The target is the phage gp6-like head-tail connector protein from Gammaproteobacteria.

Target sequence: MNILTLNEAKTHLRVDHDFDDSDIEAKLLEATAAVLTYMKGSPLGEPERDSEGAIVKDSNGDVVYQHDSNGLVIRFQIKAAIKLMLGELYKSREGAQEGQVSSNYDYGYGYLPRPVIALLYPLRDPALA

Starting minibinder sequence: SPMLERAIRNTKYDLESAKEKLRKSKSKKERKELRREIRDDKQTIDILKERLEEEERRHHHHQ

The predicted pose of the binder on its target:
């Protein structure tokens, strides 16, 4: 599943050249994997809502998710989290001598940045808290 | 939190960039995608600001 394109990533990073493309693609993959791992199988799709704002469910009681011409509409918080994670990974590259990029990243190994957690935590299954 | 403040600034930059692209765009598909991005960026900023305010409240309570 391609959640964020290279062009979207470069736009967010404010990069207007091509010579970092393979590094940005690698970091985009890392950021996407980290975000999806944090979600731990929680739904990624944007729920369909009725005119009252209530989540639409089918006859089996299952949530109905939005789709468009590109397929499943991914929750905007997930895309935003990937952008912000990518931004931190890319900026750490610019200060590359500060240790391992992801594993020494702010607040210990494997922790996601606070803004990323702020976007994702409410979407995760509360039982995993 | 410097990280939350940086995230808000970067998302505001993305929002303004999308608004500028929308003003210049003539493609129906591109304009629809940009309007969605603008909405999403505004909502992202709201979430991050609320989190920043929450951290400021907890900081005052847990000196």
């Amino acid at each position: 599943m391609n959640i964020l394109t290279l062009n979207e990533a470069k736009t967010h990073l404010r990069v207007d050249h091509d010579f970092d493309d393979s590094d940005i693609e690698a970091k985009l993959l890392e950021a996407t994997a980290a975000v999806l791992t944090y979600m731990k199988g929680s739904p990624l799709g944007e729920p369909e809502r009725d005119s009252e704002g209530a989540i639409v469910k089918d006859s089996n009681g299952d949530v109905v998710y939005q789709h468009d011409s590109n397929g499943l509409v991914i929750r905007f918080q997930i895309k935003a989290a990937i952008k912000l994670m990518l931004g931190e990974l890319y900026k750490s590259r610019e200060g590359a001598q500060e240790g391992q990029v992801s594993s020494n990243y702010d607040y210990g190994y494997g922790y996601l940045p606070r803004p990323v957690i702020a976007l994702l935590y409410p979407l995760r299954d509360p039982a995993l808290a | 939190s410097p990280m939350l403040e940086r995230a808000i600034r970067n998302t505001k930059y993305d929002l303004e960039s999308a608004k500028e692209k929308l003003r210049k765009s003539k493609s129906k598909k591109e304009r629809k995608e940009l309007r969605r991005e603008i909405r999403d960026d505004k909502q992202t900023i709201d979430i991050l600001k609320e989190r920043l305010e929450e951290e400021e409240r907890r900081h005052h309570h847990h000196q």

All structures and binding effects described here were computed rather than measured, and the predictions may be mistaken.

## Variant 1

Tyr13His/Ile47Leu likely bound more loosely than its parent, the starting design. On the binder's first helix, Tyr13 had packed against Arg14 in a target loop, which the smaller histidine only grazed. On the second helix, Leu47 kept isoleucine's partners, target Phe76 and Leu119. Either the thinner contact or the altered branching could have mattered, and neither mutation was kept.

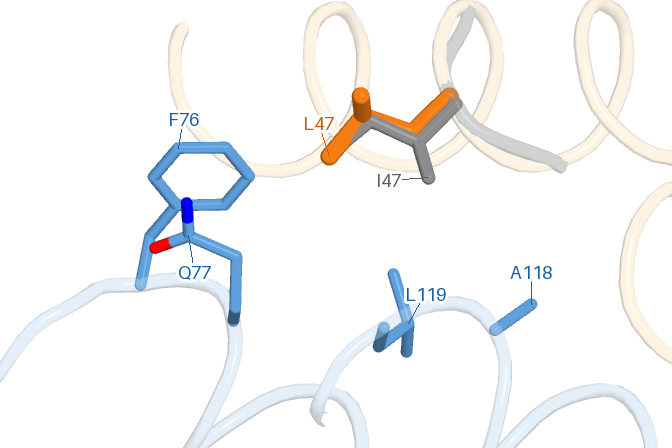
Ile47Leu beside target Phe76 and Leu119, with the old side chain gray, the new one orange and target residues blue. These views use one predicted model apiece and draw its polar contacts as dashes; the text follows the consensus of the predictions, so the two can differ.

## Variant 2

With Tyr13Phe/Asp40Asn in place, the binder appeared to match the parent in predicted affinity. Phe13 traded packing on target Arg14 for a backbone hydrogen bond, and binder Asp14 gained a salt bridge to that arginine. Asn40, on the second helix, lay against target Phe76 as aspartate had. Neither the tyrosine hydroxyl nor the charge at position 40 seemed essential, but the parent stayed.

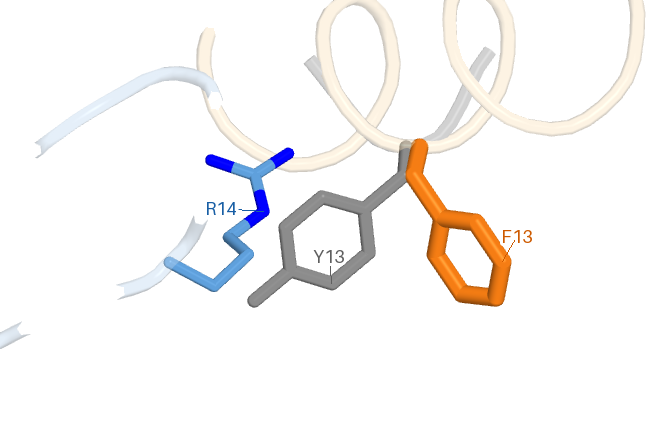
Tyr13Phe beside target Arg14.

## Variant 3

By the model's reckoning, Ala7Gly/Thr44Ser was a weaker binder than the parent. Each mutation removed a methyl group. Ala7, on the first helix, had packed against target Leu84 and Pro115, whereas glycine only brushed Leu84. Thr44, on the second, had rested on target Ala80 and Leu119, whereas serine skimmed Phe76 and Ala80.

Binder Asp14 and Asp41 gained salt bridges to target Lys83, but binder Leu48 left target Pro115 and binder Glu55 lost its bridge to target Arg114. The new contacts apparently did not cover the losses.

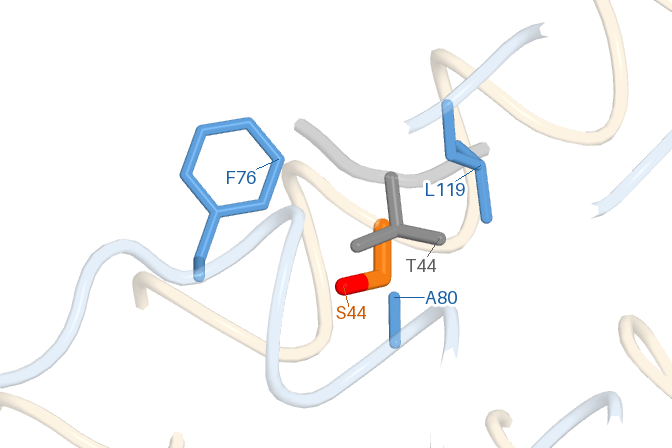
Thr44Ser with target Phe76, Ala80 and Leu119.

## Variant 4

Bearing Asp14Thr/Glu37Leu, the binder was predicted to hold the target far less strongly than the parent did. No reliable bound arrangement emerged, so only the old contacts could be read. Asp14, on the first helix, had packed and hydrogen-bonded against target His12, while Glu37, on the second, hardly reached target Lys83. Losing the better-connected aspartate was the likelier cause, although both mutations removed a negative charge.

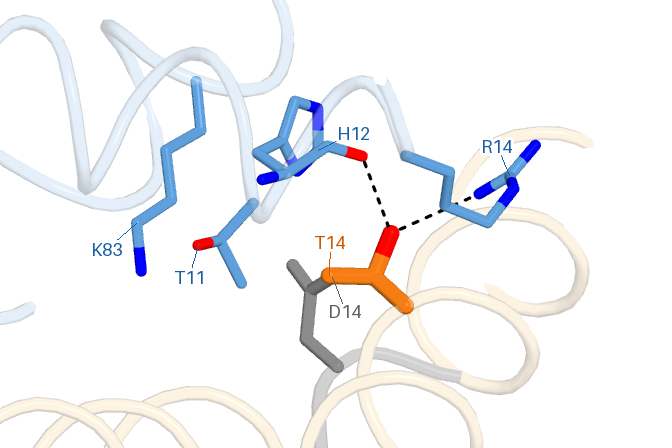
Asp14Thr near target His12, Arg14 and Lys83.

## Variant 5

For Asn10His/Thr44Ala, the forecast was looser binding than the parent's. Asn10, on the first helix, had lightly touched target His12, Arg14 and Lys91, and histidine retained only the faint Lys91 contact. Ala44 fell short of proper packing on target Ala80 and Leu119. Both variants that shrank Thr44 had now lost ground, suggesting that its bulk helped fill this nonpolar spot.

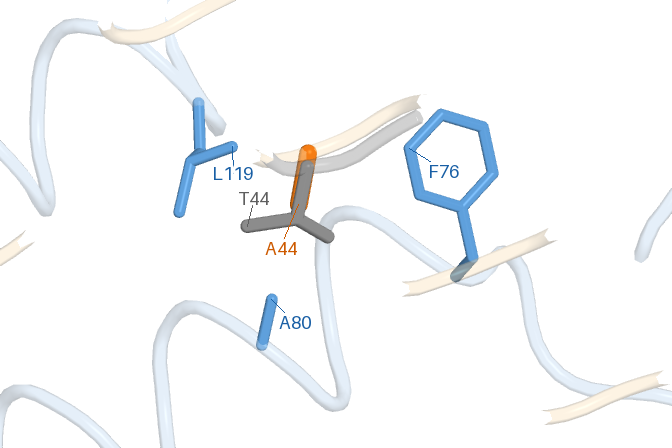
Thr44Ala with target Phe76, Ala80 and Leu119.

## Variant 6

Once Arg36Ser/Ile47Lys was in place, the binder appeared to fall far below the parent in modelled affinity. It could not be placed on the target with confidence. On the second helix, Arg36 had formed a salt bridge with Asp68 in a target loop, and Ile47 had packed against target Phe76 and Leu119. Serine cannot replace that ion pair, and lysine brings charge to a greasy surface, so either could have done the damage.

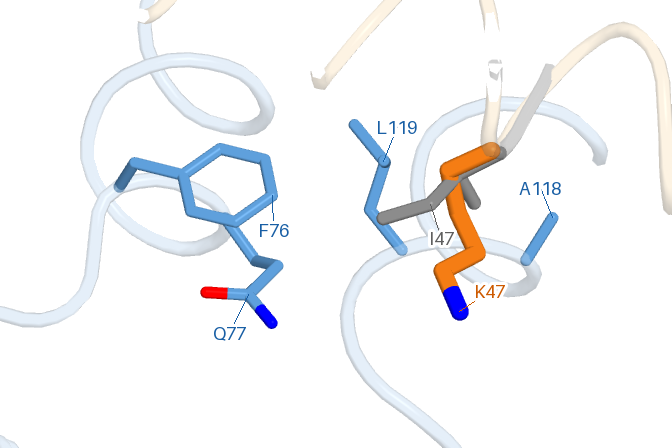
Ile47Lys near target Phe76, Ala118 and Leu119.

## Variant 7

The model judged Asp14Ser/Glu33Asp a much weaker binder than the parent. Again the binding geometry was unresolved. Glu33, on the second helix, had only grazed target Asn70, and aspartate preserved its charge. Suspicion therefore fell more on position 14, where a short hydroxyl side chain, like threonine before it, seemed a poor substitute for the carboxylate beside target His12.

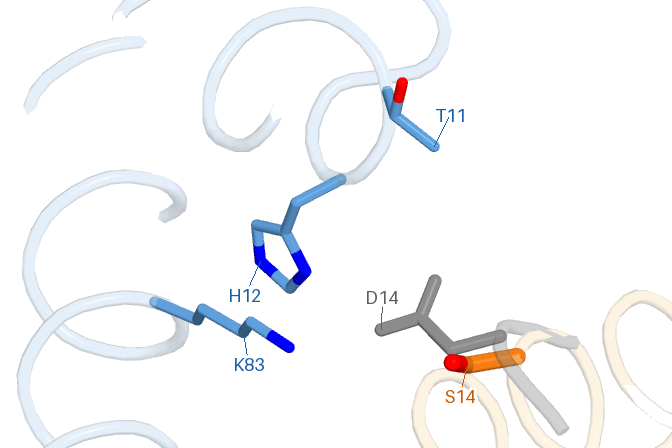
Asp14Ser near target Thr11, His12 and Lys83.

## Variant 8

Carrying Tyr13His/Arg51Lys, the binder was expected to grip the target more strongly than the parent. His13 packed on target Arg14, as tyrosine had, and added hydrogen bonds to it, one involving backbone. Lys51, on the second helix, kept arginine's packing on target Ala118.

Histidine's ring nitrogens offered a plausible source of the gain. Yet the same mutation had barely engaged the arginine in variant 1, so its value may have depended on the accompanying change. Both mutations passed into the new parent.

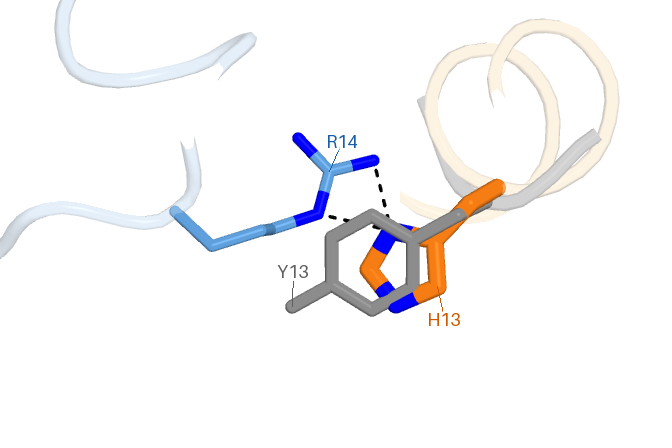
Tyr13His beside target Arg14.

## Variant 9

Asp14Gln/Asp40Phe likely bound far more loosely than the parent. No dependable complex was found. In this parent, binder Asp14 held a hydrogen bond to target His12 and a salt bridge to target Arg14, and neutral glutamine cannot form the latter. Phe40 might also have crowded target Phe76, where the compact aspartate had fitted and asparagine had seemed acceptable.

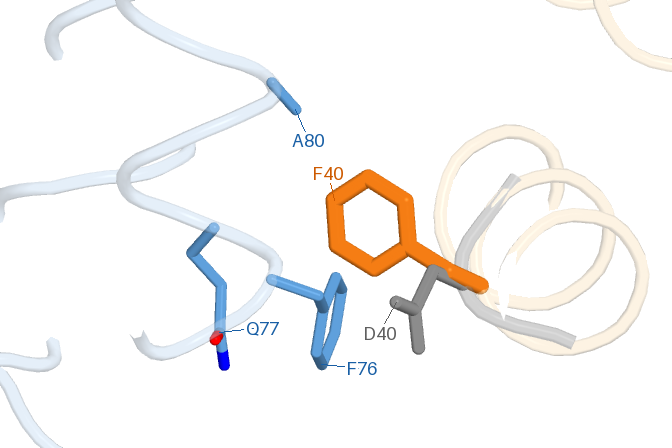
Asp40Phe, laid onto the parent's pose, near target Phe76, Gln77 and Ala80.

## Variant 10

With Met3Val/Asp14Trp, the binder appeared to underperform the parent badly in predicted binding. Its position on the target was left uncertain. Met3, near the start of the first helix, had stretched across target Glu88, Pro113 and Pro115, a span that valine probably could not cover. Tryptophan meanwhile put a large neutral ring where Asp14 had made polar contacts with target His12 and Arg14.

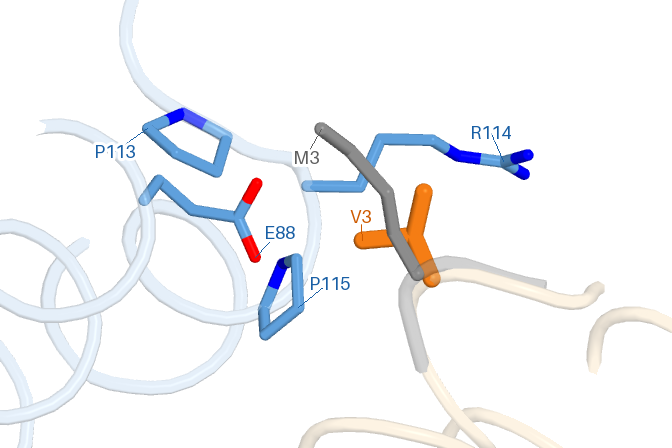
Met3Val, laid onto the parent's pose, near target Glu88, Pro113 and Pro115.

## Variant 11

According to the model, Asp40Pro/Leu48Ile was a far weaker binder than the parent. It yielded no trustworthy docking. Both sites lay on the second helix, with Asp40 against target Phe76 and Leu48 against target Pro115 and Leu119. Proline lacks the backbone hydrogen that a helix needs and may have distorted it, while isoleucine's earlier branch could have spoiled the packing.

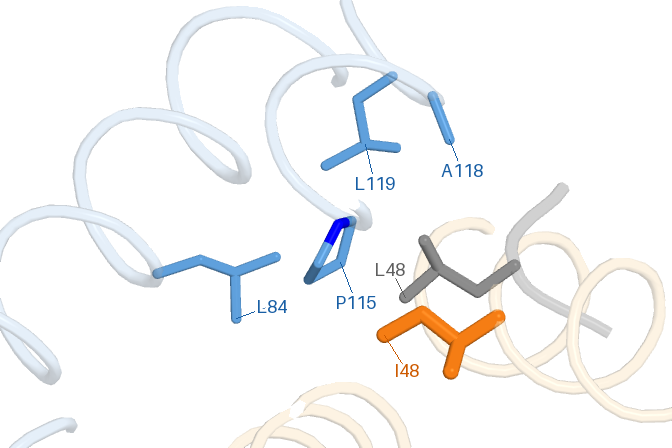
Leu48Ile near target Leu84, Pro115 and Leu119.

## Variant 12

Bearing Ala7Gly/Glu55Ala, the binder was computed to bind more strongly than the parent. Locally, both mutations gave something up. Gly7 lost alanine's packing on target Leu84 and Pro115, only brushing His12 and Leu84. Ala55, late in the second helix, lost glutamate's salt bridge to target Arg114 and found no steady partner.

The binder also shifted. Its Met3 reached target Leu84, its Arg6 packed on target Lys91, and its Arg9 came near the like-charged target Arg14. Binder His13 lost its backbone bond to that arginine, while binder Thr44 and Leu48 left target Leu119 and Pro115, respectively. Trimming may have allowed a better overall seating, but Ala7Gly had also appeared in the weaker variant 3, so glycine could not be credited alone. This variant became the parent.

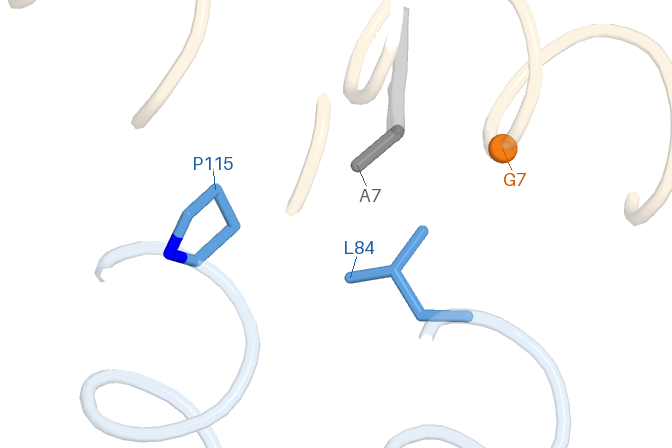
Ala7Gly beside target Leu84 and Pro115.

## Variant 13

For Leu4Phe/Glu33Asn, the prediction was much looser binding than the parent's. Phe4, on the first helix, extended leucine's contact with target Pro115 to Arg114 and Ala118. However, binder Glu33 had by now been hydrogen-bonding to the side chain and backbone of target Ser69, despite the like charge of nearby Asp68, and asparagine made no lasting contact.

Binder Thr44 and Leu48 regained packing, but binder Met3 left target Leu84 and Glu88. The added contacts may have come at the expense of more useful ones.

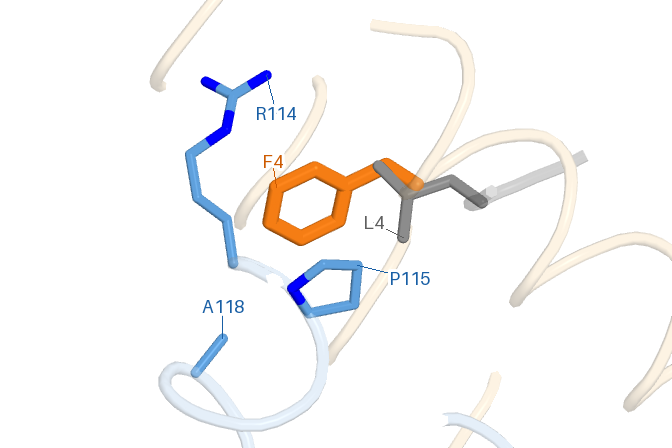
Leu4Phe against target Arg114, Pro115 and Ala118.

## Variant 14

With Met3Leu/Leu48Ile in place, the binder appeared to trail the parent by a wide margin in computed affinity. Leu3 kept methionine's contacts with target Glu88 and Pro113 but missed Leu84 and Pro115. Ile48 lost even leucine's light touch on target Leu84 and Leu119, and the binder moved. As with valine earlier, a branched residue at position 3 seemed to lack methionine's flexible reach.

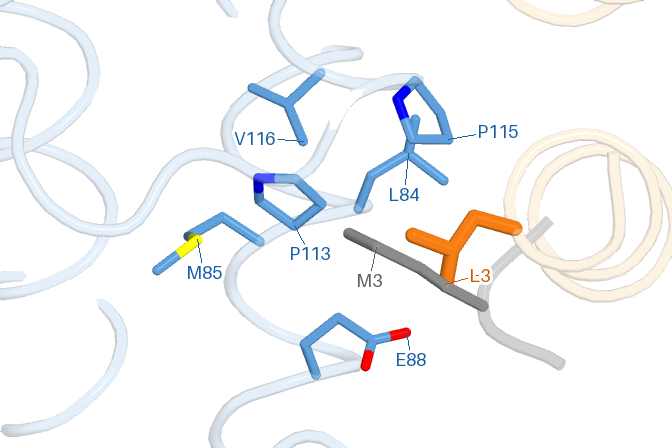
Met3Leu among target Leu84, Glu88, Pro113 and Pro115.

## Variant 15

The model rated Asp14Gln/Leu48Ala a much weaker binder than the parent. Binder Asp14 had hydrogen-bonded to both the side chain and backbone of target His12 and formed a salt bridge with target Lys83. Glutamine packed on target Thr11 and His12 and kept the side-chain bond, but lost the backbone bond and the bridge. Neighbouring binder His13 also let go of target Thr11, and Ala48 had no stable partner. Hydrogen-bonding ability alone seemed insufficient at position 14.

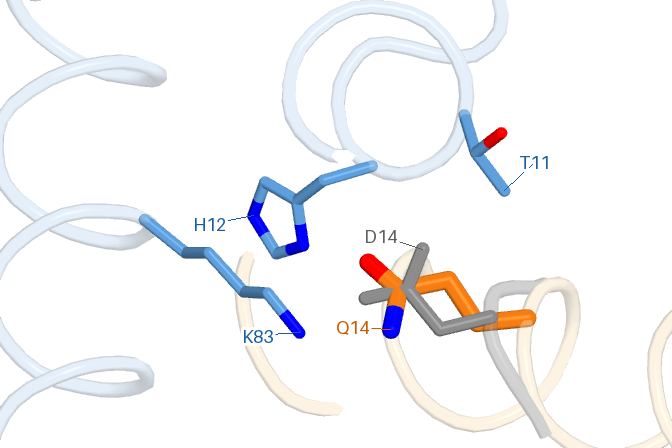
Asp14Gln with target Thr11, His12 and Lys83.

## Variant 16

Carrying His13Arg/Asp14Gln, the binder was predicted to bind far less strongly than the parent. No convincing bound structure resulted. Binder His13 had hydrogen-bonded to the backbone of target Thr11 and packed against Thr11 and Arg14. Adding a positive charge while removing the adjacent negative one probably suited this surface poorly, given the target's Arg14 and Lys83.

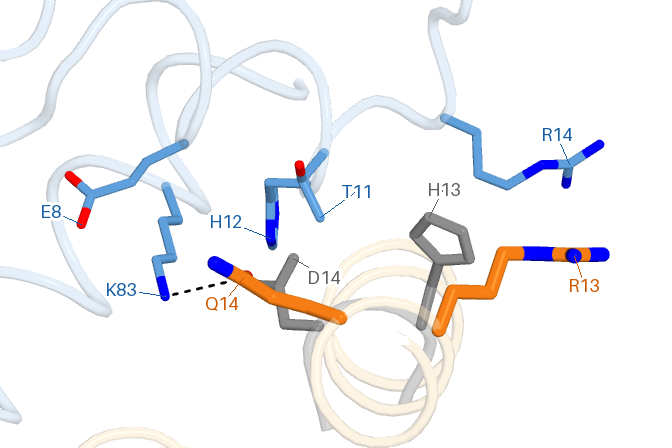
His13Arg/Asp14Gln near target Thr11, His12, Arg14 and Lys83.

## Variant 17

Arg9Met/Asn10Tyr likely bound much more loosely than the parent. On the first helix, Arg9 had packed against target Arg14 despite their shared charge, and methionine removed the contact along with any repulsion. Tyr10 still packed on target His12 but lost asparagine's hydrogen bond to its backbone. Since histidine at position 10 had also accompanied a decline, the small amide may have fitted better than a ring.

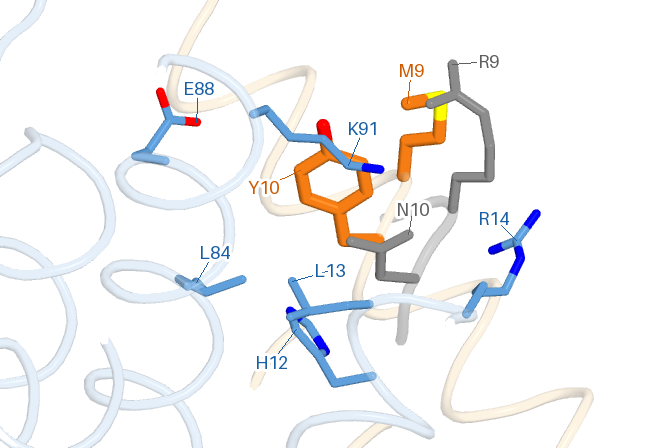
Arg9Met/Asn10Tyr near target His12, Arg14 and Lys91.

## Variant 18

With Glu33Arg/Leu48Glu, the binder appeared far inferior to the parent in predicted affinity. The model could not settle on a placement. Arginine might have paired with target Asp68, but it could not accept hydrogen bonds from target Ser69 as glutamate could. Glu48 also introduced charge near target Leu84 and Leu119, where shedding water would be costly.

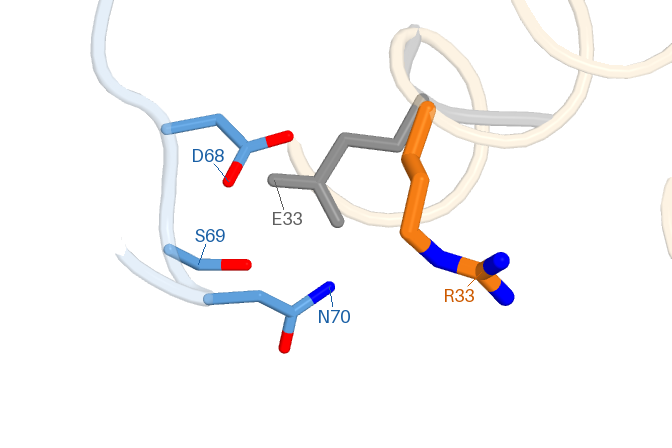
Glu33Arg, laid onto the parent's pose, near target Asp68, Ser69 and Asn70.

## The best design

Variant 12 remained the best, carrying Ala7Gly/Tyr13His/Arg51Lys/Glu55Ala. Its predicted binding far exceeded the starting design's, and its interface was modelled with confidence.

Final sequence: SPMLERGIRNTKHDLESAKEKLRKSKSKKERKELRREIRDDKQTIDILKEKLEEAERRHHHHQ

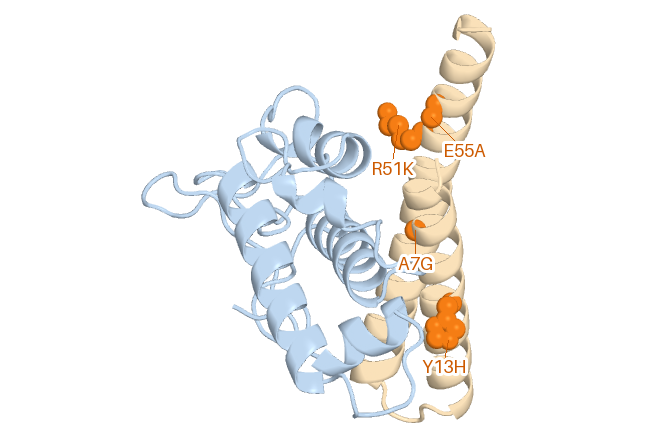
The final complex, with the target pale blue, the binder pale orange and side chains that differ from the start as orange spheres.

## What the target wants

Because mutations always came in pairs, single-position preferences remained inferences. The most consistent was for aspartate at binder position 14, facing target His12 and Lys83, since every variant that replaced it fared far worse. Around it, the predictions favored a small amide at 10, histidine at 13 and arginine at 9, together engaging target Thr11, His12 and Arg14.

Near the start of that helix, they favored long, flexible Met3 across target Leu84, Glu88, Pro113 and Pro115, with Leu4 against Pro115. Binder Arg6, never varied, paired with target Glu88. Glycine at 7 was favored in combination with alanine at 55.

On the second helix, the predictions favored Glu33 and Arg36 facing the target's Asp68–Ser69 loop, and a compact aspartate or asparagine at 40 beside target Phe76. Binder Gln43, Thr44, Ile47 and Lys51 covered the nonpolar surface of target Phe76, Ala80, Ala118 and Leu119, and leucine remained preferred at 48 despite its light contact.

The predictions disfavored charge at binder positions 47 and 48, proline within the second helix, smaller residues at 44, branched ones at 3 and rings at 4 or 10. They also cautioned against judging contacts singly, since the best design gave up a salt bridge and tolerated nearby like charges.